# Single changes in a nanobody designed against Avibacterium FtsZ

The starting design was a 119-residue nanobody (VHH), modelled against a helix and the neighbouring loops and strands of the cell division protein FtsZ from Avibacterium. All structures and binding effects described here came from computation rather than experiment. Residues are numbered sequentially along each chain, not by an antibody scheme.

Target sequence: MNDTLLISVLGIGTYGTKALHMIMDKMQKNDQDDMFITAPNSNEFAFYAIDNDKDVLNSSNAQDSLLLSDELNQESLADQQVEEKLCQMVGDSDFVILVSAVGGNTSSMVIAAVAERLNAMKIPMAAVVVKPFDFEGQKRINNAEIAISKLEKLVTTLKVLNNNEVIAKTDNQPSKQLFAQADSELVEFVLSFSEKHFIA

Starting nanobody: EVQLVESGGGLVQAGGSLRLSCAASGFTFSKSQMYWYRQAPGKQRVVVASISSRDYSVYSNSVKGRFTISRDNAKNTVYLQMNSLKPEDTAVYYCARRERRSRGFTFHWGQGTQVTVSS

This is the structural model for those sequences.
Amino acid sequence: MNDTLLISVLGIGTYGTKALHMIMDKMQKNDQDDMFITAPNSNEFAFYAIDNDKDVLNSSNAQDSLLLSDELNQESLADQQVEEKLCQMVGDSDFVILVSAVGGNTSSMVIAAVAERLNAMKIPMAAVVVKPFDFEGQKRINNAEIAISKLEKLVTTLKVLNNNEVIAKTDNQPSKQLFAQADSELVEFVLSFSEKHFIA
Amino acid sequence: EVQLVESGGGLVQAGGSLRLSCAASGFTFSKSQMYWYRQAPGKQRVVVASISSRDYSVYSNSVKGRFTISRDNAKNTVYLQMNSLKPEDTAVYYCARRERRSRGFTFHWGQGTQVTVSS
């Protein structure tokens, strides 16, 4: 069959890696090929993490991971081994979803570089990102705006979630797994691609 | 059954060129990422080049600028054009296929073709 898409979800940085756990908790594992699905005959998902912090990657439930250099710059992000691993992980994906918080130095720089590389690979992609709180300072706000501006030019669909608007909401749910509103919207956004015709 | 059959190897003088071919069957070639690896005597098998199903190519630093990987989906064939060959390029060259939808990146290997570059 060629109707079922392979969708790769890339969790970038600490938040993006934690977001993978939240998404995977809502899905079933297809034992025959190690892919994740929401239902029989849905699209299939694979989950990967990207960070320069080995402890973050080692604690993740991602199916594979890309460990970046501690020294992040244009040269280290363009390194041959980084490109080889990224292509190995997602080179044959039908679609990629980038998941991150933006504003931090690592996640903002990495998500932009990954999106540029995926564009060069001609892989269609979406992104869902969470903005920093206003109180985190101007540097984080500026980093987030730069990353968002770059992503707008590269992705098919960009979902930007704002933590400042989310704080005011409360939800009277059981406490086993409590999601902020932005976390819930992020999970719903990613799961919407499980339908074979995922048009927003 | 996945089958990968390499050809085009041989003996060549340094500075010369060779073109390797890999005929593939038993899988959907047009959706598969394909690789060339090589194994020099006494060394581990290492990646030389890869090409995605969308014709995106990646090269190791040792061959970048001298080797070109390409694919022909109508013929289910992947190629490696090797120019400006050096004695250190002497190795058995393997075509490989990454199995799509497999955790841990399972590979299928051809039997290999010998390339020998004399000085």
């Amino acid at each position: 069959m060629n109707d079922t898409l392979l969708i790769s979800v890339l969790g970038i940085g600490t938040y993006g890696t934690k977001a993978l756990h939240m998404i995977m908790d809502k899905m079933q594992k297809n034992d025959q090929d190690d892919m994740f699905i929401t239902a029989p005959n849905s699209n299939e998902f694979a989950f990967y993490a990207i960070d320069n912090d080995k402890d973050v990657l080692n604690s993740s439930n991602a199916q594979d991971s890309l460990l970046l250099s501690d020294e992040l710059n244009q040269e280290s992000l363009a390194d041959q081994q980084v490109e080889e691993k990224l292509c190995q992980m997602v080179g044959d994906s039908d679609f990629v979803i980038l998941v991150s918080a933006v504003g931090g130095n690592t996640s903002s720089m990495v998500i932009a570089a990954v999106a540029e590389r995926l564009n060069a690979m001609k892989i269609p992609m979406a992104a869902v990102v969470v903005k920093p709180f206003d109180f985190e300072g101007q540097k984080r706000i500026n980093n987030a705006e730069i990353a968002i501006s770059k992503l707008e030019k590269l992705v098919t669909t960009l979902k930007v979630l704002n933590n400042n608007e989310v704080i005011a909401k409360t939800d009277n749910q059981p406490s086993k797994q409590l999601f902020a509103q932005a976390d819930s919207e992020l999970v719903e956004f990613v799961l919407s691609f499980s339908e074979k015709h995922f048009i927003a | 059954e996945v089958q990968l059959v390499e050809s085009g190897g041989g003996l060549v003088q340094a500075g010369g060129s060779l073109r390797l071919s890999c005929a593939a069957s038993g899988f959907t070639f047009s959706k598969s990422q394909m690789y060339w690896y090589r194994q020099a005597p006494g060394k581990q098998r290492v990646v030389v080049a890869s090409i995605s199903s969308r014709d995106y190519s990646v090269y190791s630093n040792s061959v970048k600028g001298r080797f070109t990987i390409s694919r022909d989906n109508a013929k289910n064939t992947v190629y490696l054009q090797m120019n400006s060959l050096k004695p250190e390029d002497t190795a058995v060259y393997y075509c490989a296929r990454r199995e799509r939808r497999s955790r841990g990146f399972t590979f299928h290997w051809g039997q290999g073709t010998q390339v020998t570059v004399s000085s």

In the binder's CDR2, Y56 lay against target E83, A120 and M121, V58 against target E83, E84 and C87, and R54 hydrogen-bonded to the target backbone at S93 and K122. In CDR3, R98 and F105 met target Q88, while R100 and R101 formed salt bridges with target D94 and E44, respectively. Binder Q33 in CDR1 and N61 in the framework added hydrogen bonds.

## 1. R to K at position 98

Changing R to K at position 98, in CDR3, was predicted to be beneficial. The arginine had rested against target Q88 and hydrogen-bonded to its backbone. Lysine kept the positive charge and the packing but not the bond, so the contacts did not explain the gain. This candidate became the working design.

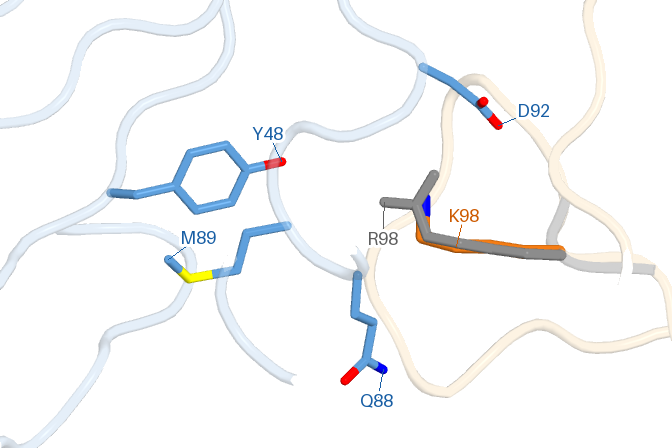
R to K at position 98, with the old side chain in gray, the new one in orange, and target Y48, Q88, M89 and D92 in blue. In every panel, a dashed line is a polar contact in that particular model; the description keeps to bonds found in a majority of the models.

## 2. R to Y at position 54

In CDR2, R to Y at position 54 was computed to be unfavorable. Tyrosine kept the hydrogen bond to the backbone of target S93, lost that to K122 and extended its packing to P124. Binder S52 and S53 gained contact with target G91, but the R100 and R101 salt bridges disappeared. The bulky ring may have shifted the binder, and R54 was retained.

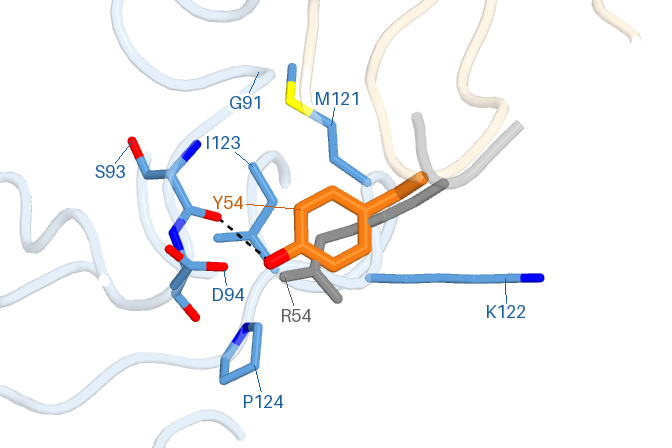
R to Y at position 54, with target G91, S93, K122, I123 and P124.

## 3. Y to N at position 56

With Y to N at position 56, in CDR2, the nanobody was far less likely to bind, by the model. Tyrosine had hydrogen-bonded to target E83 and lain against E83, A120 and M121. Asparagine reached only M121, and the binder's R100 and R101 salt bridges were also lost. The short amide probably could not cover this patch as the ring had, and Y56 stayed.

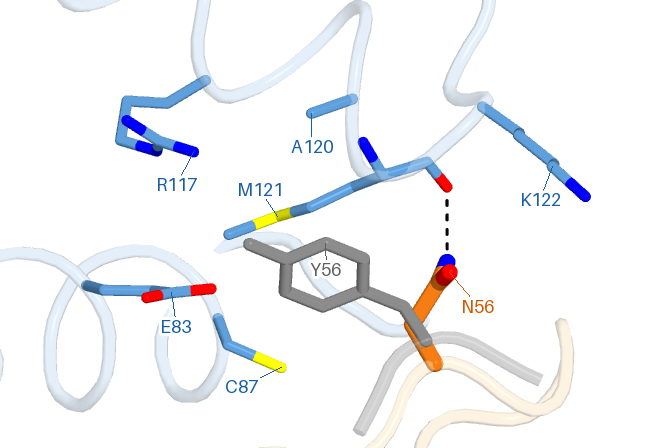
Y to N at position 56, with target E83, A120 and M121.

## 4. Q to W at position 33

The CDR1 change Q to W at position 33 was predicted to be strongly deleterious and was dropped. The glutamine's backbone had hydrogen-bonded to target D92, but the new candidate could not be placed reliably on the target. Tryptophan has the same backbone groups, so crowding by its large ring was a plausible cause.

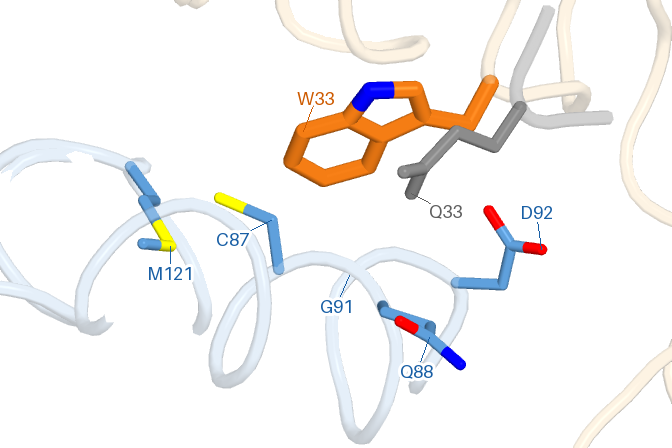
Q to W at position 33, with target C87, Q88, G91 and D92.

## 5. S to V at position 52

S to V at position 52, in CDR2, was computed to be unfavorable. Serine had only grazed target G91, whereas valine sat against it. Binder Y56 lost its packing with target E83, R101 lost its salt bridge, and R100 switched from target D94 to D92. The branched side chain may have displaced other contacts, and serine was kept.

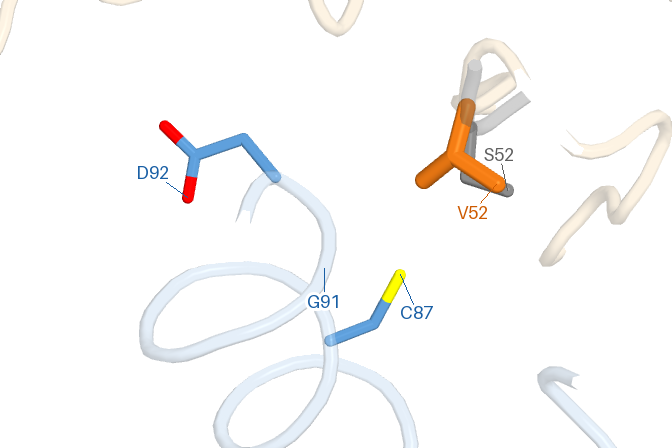
S to V at position 52, with target C87, G91 and D92.

## 6. F to M at position 107

By the model, F to M at position 107 made binding less likely, and the change was discarded. This CDR3 phenylalanine had only brushed target Q88, and methionine made no lasting contact. The binder's R100 and R101 salt bridges were lost, suggesting that the ring might have helped shape the loop.

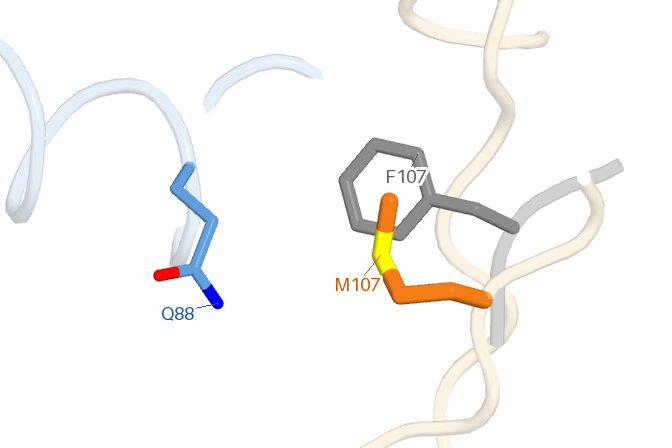
F to M at position 107, with target Q88.

## 7. R to H at position 101

In CDR3, R to H at position 101 was predicted to be deleterious. Arginine's salt bridge with target E44 gave way to a marginal contact with target Q63, and binder R100 lost its bridge too. Histidine, shorter and mostly uncharged, was probably a poor partner for the glutamate. R101 remained.

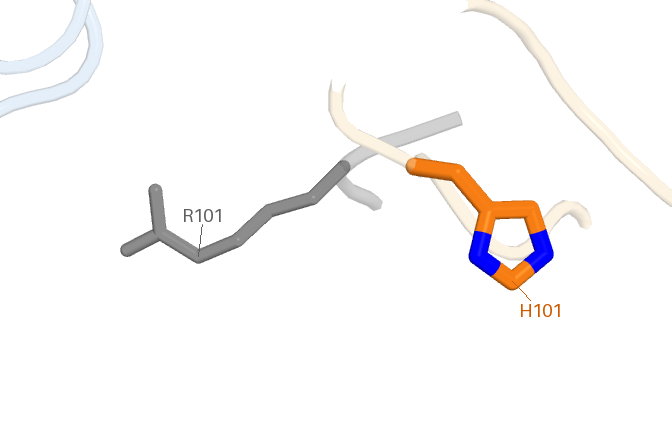
R to H at position 101, with the old binder laid onto the new pose and no target residue close enough to draw.

## 8. Y to K at position 56

Changing Y to K at position 56 was computed to be highly unfavorable. No dependable binding pose emerged to compare with tyrosine's contacts at target E83, A120 and M121. Lysine could in principle pair with E83, but like asparagine it lacks a broad ring, which this site appeared to need. The working design kept Y56.

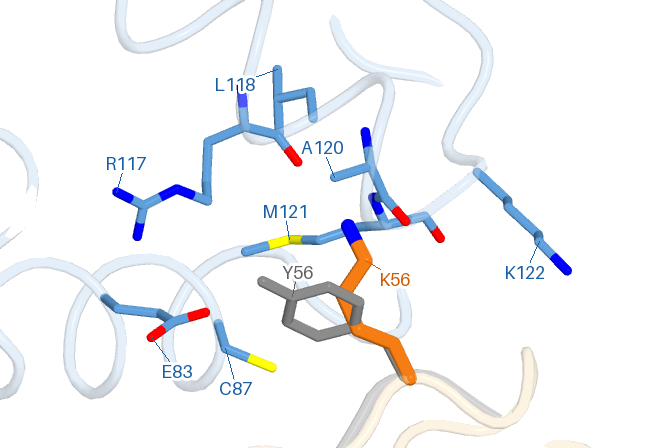
Y to K at position 56, with the variant laid onto the earlier design's pose beside target E83, A120 and M121.

## 9. K to H at position 98

K to H at position 98 was predicted to be neutral. Histidine made only slight contact with target Q88, where lysine had packed. Binder R100 lost its salt bridge but gained hydrogen bonds to the target backbone at Q88 and M89, which may have compensated. K98 was carried forward.

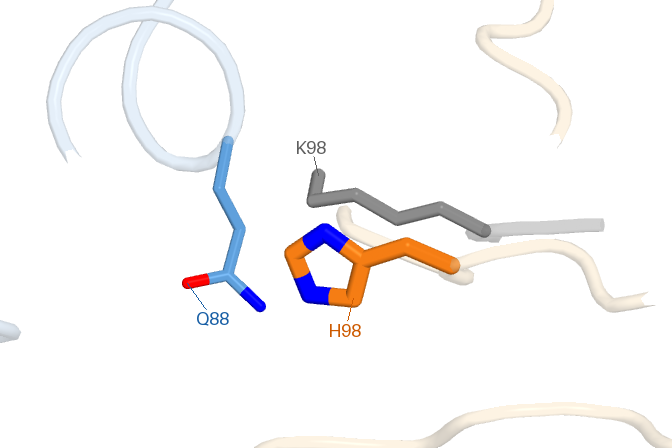
K to H at position 98, with target Q88.

## 10. Y to L at position 59

The candidate with Y to L at position 59, in CDR2, was about as likely to bind as the working design, by the model. Tyrosine had skimmed target Q80 and E84, and leucine skimmed only Q80. Neither side chain seemed to contribute much, and the change was not adopted.

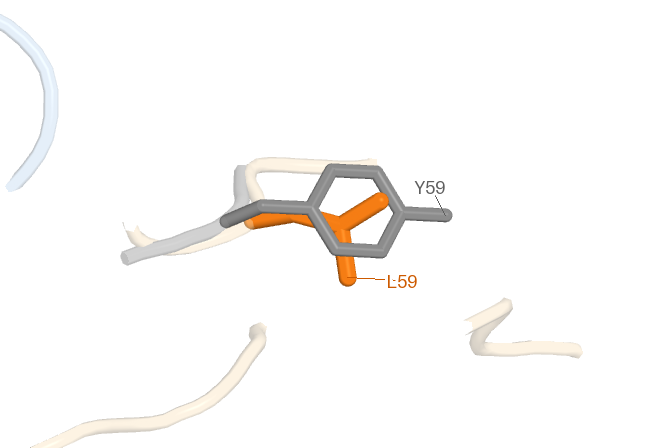
Y to L at position 59, with no target residue near enough to show.

## 11. V to K at position 58

V to K at position 58, in CDR2, was predicted to be severely deleterious and was rejected. Valine had nestled against E83, E84 and C87 on the target helix, whereas the lysine candidate had no trustworthy pose. Despite the glutamates, this site probably suited a nonpolar group resting on their carbon chains and on the cysteine.

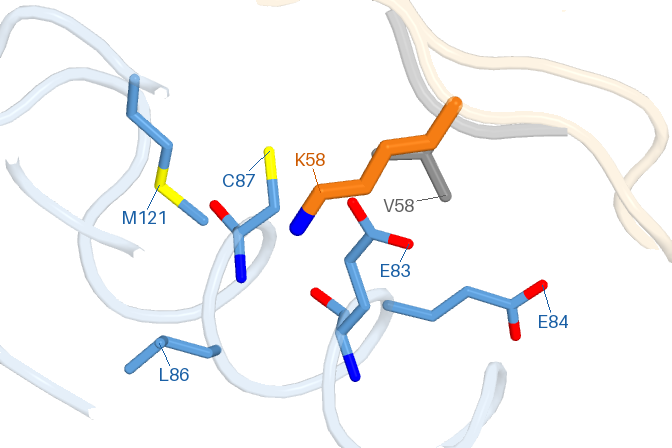
V to K at position 58, with the variant laid onto the earlier design's pose beside target E83, E84 and C87.

## 12. R to H at position 54

Changing R to H at position 54 was computed to be favorable. Histidine kept the hydrogen bond to the backbone of target S93 and the packing with I123, but let go of K122. Binder S52 and S53 engaged target G91, binder K31 bonded to the backbone of target T4, and the R100 and R101 salt bridges were lost. Tyrosine had made a similar trade with the opposite outcome, so the smaller ring or the new K31 bond may have made the difference. H54 entered the working design.

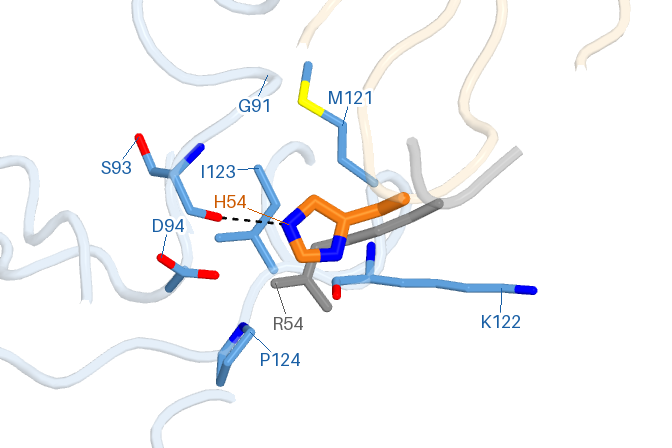
R to H at position 54, with target G91, S93, K122 and I123.

## 13. V to I at position 58

With V to I at position 58, the nanobody was more likely to bind, by the model. Isoleucine met the same target residues as valine: E83, E84 and C87. Its extra carbon probably filled the space against the helix more fully without the charge that lysine had brought. I58 joined H54 and K98 in the working design.

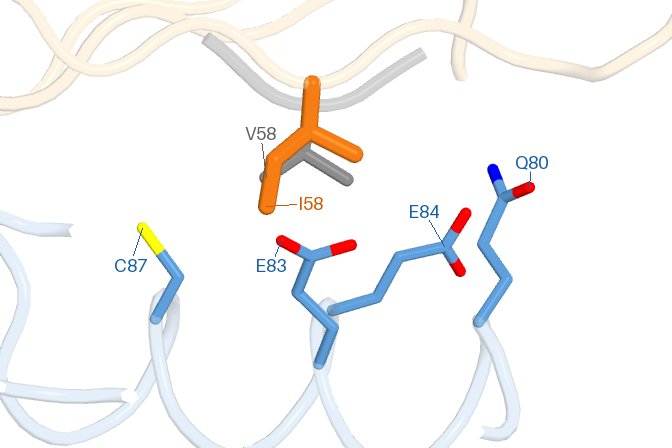
V to I at position 58, with target Q80, E83, E84 and C87.

## 14. Y to N at position 59

Y to N at position 59 was computed to make little difference, and tyrosine stayed. Both residues hydrogen-bonded to target Q80 through their own backbone, an interaction that did not appear to need the ring.

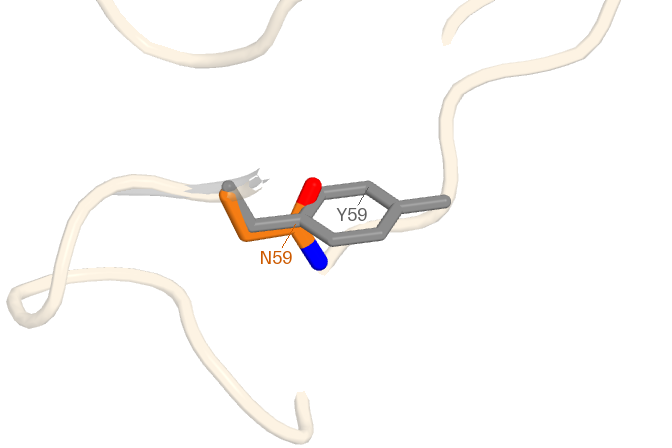
Y to N at position 59, with no target residue close enough to draw.

## 15. T to D at position 106

In CDR3, T to D at position 106 was predicted to be neutral. Neither residue held a stable contact with the target, which may explain why the added charge was tolerated. Binder F105 gained packing with target Y48, D64 and M89, but with no net benefit, and T106 was retained.

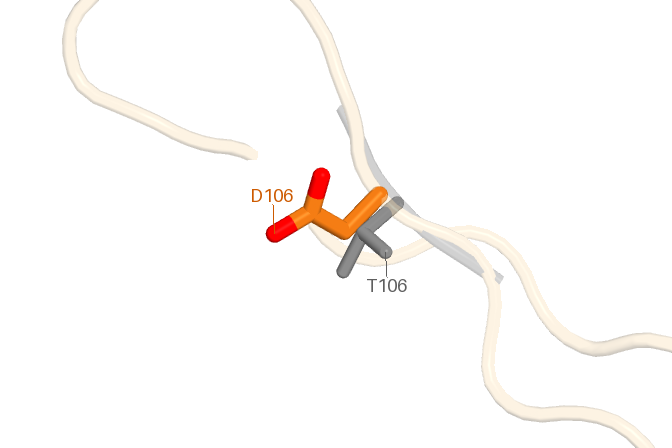
T to D at position 106, with no target residue near enough to show.

## 16. Y to I at position 59

By the model, Y to I at position 59 left the likelihood of binding about the same. Its backbone hydrogen bond to target Q80 persisted, although hydrogen bonds from binder K31 to target T4 and from binder S102 to target D34 were lost. The side chain again seemed to matter little, and Y59 remained.

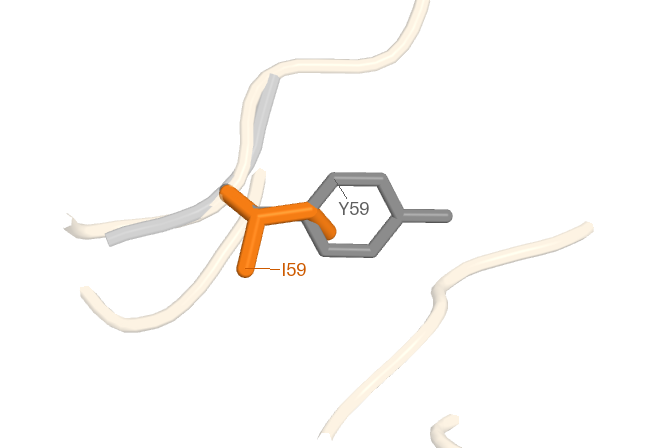
Y to I at position 59, with no target residue close enough to draw.

## 17. S to N at position 102

The CDR3 change S to N at position 102 was computed to be neither favorable nor unfavorable. Asparagine preserved the hydrogen bond to target K29 and the packing and backbone bond with target D34, but not serine's side-chain bond to D34. Binder R101 lost its bond to target Q63, perhaps offset by new packing from binder F105. Serine was kept.

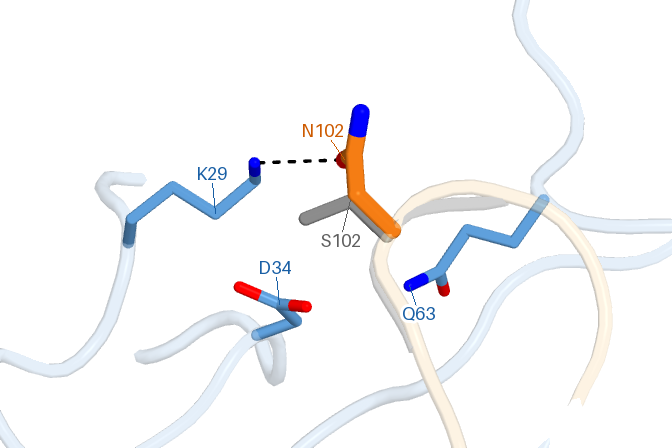
S to N at position 102, with target K29, D34 and Q63.

## 18. H to M at position 54

H to M at position 54 was predicted to be strongly deleterious. Histidine in the working design had hydrogen-bonded to the target backbone at S93 and K122 and lain against I123. Methionine only grazed target M121 and K122, and binder S53 lost its packing with target D92. Unlike arginine, tyrosine and histidine, methionine has no side-chain hydrogen-bond donor, which probably explained the large loss. H54 stayed.

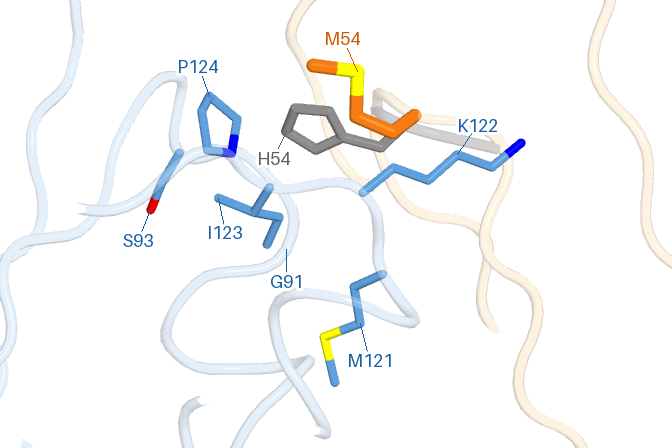
H to M at position 54, with target S93, M121, K122 and I123.

## The final design and the target's preferences

The best design combined R to K at position 98, R to H at position 54 and V to I at position 58. By the model, it was far more likely to bind than the start, and its interface was predicted with confidence.

Final nanobody: EVQLVESGGGLVQAGGSLRLSCAASGFTFSKSQMYWYRQAPGKQRVVVASISSHDYSIYSNSVKGRFTISRDNAKNTVYLQMNSLKPEDTAVYYCARKERRSRGFTFHWGQGTQVTVSS

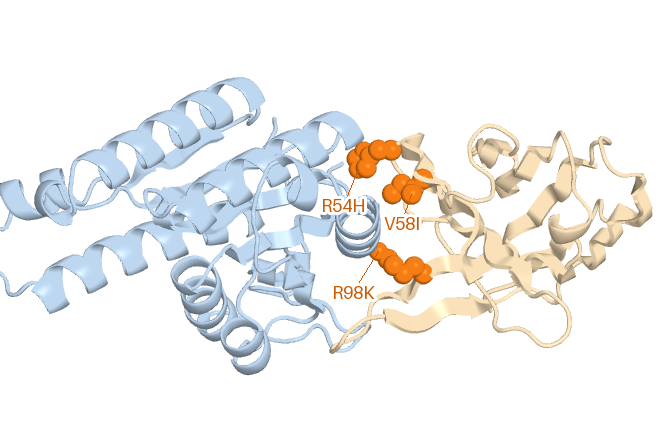
The final complex, with the target in pale blue, the binder in pale orange and the side chains that differ from the start as orange spheres.

The predictions favored an interface carried by the binder's CDR2. Position 54 fared best with histidine, a compact hydrogen-bond donor facing the target backbone at S93 and K122. Position 56 favored tyrosine, which bonded to target E83 while covering A120 and M121. Position 58 favored a branched nonpolar side chain against the target helix, isoleucine more than valine.

In CDR3, the model preferred lysine or histidine to arginine at position 98, beside target Q88, and K98 also paired with target D92 in the final complex. It favored keeping binder R101 and F107, although the starting salt bridges to target E44 and D94 were absent from the best design. Binder positions 59, 102 and 106 tolerated the changes tried without benefit.

The predictions argued against added bulk at binder positions 33 and 52, tyrosine or especially methionine at 54, and loss of the ring at 56. They also strongly disfavored lysine at 56 or 58, even with the target's glutamates close by.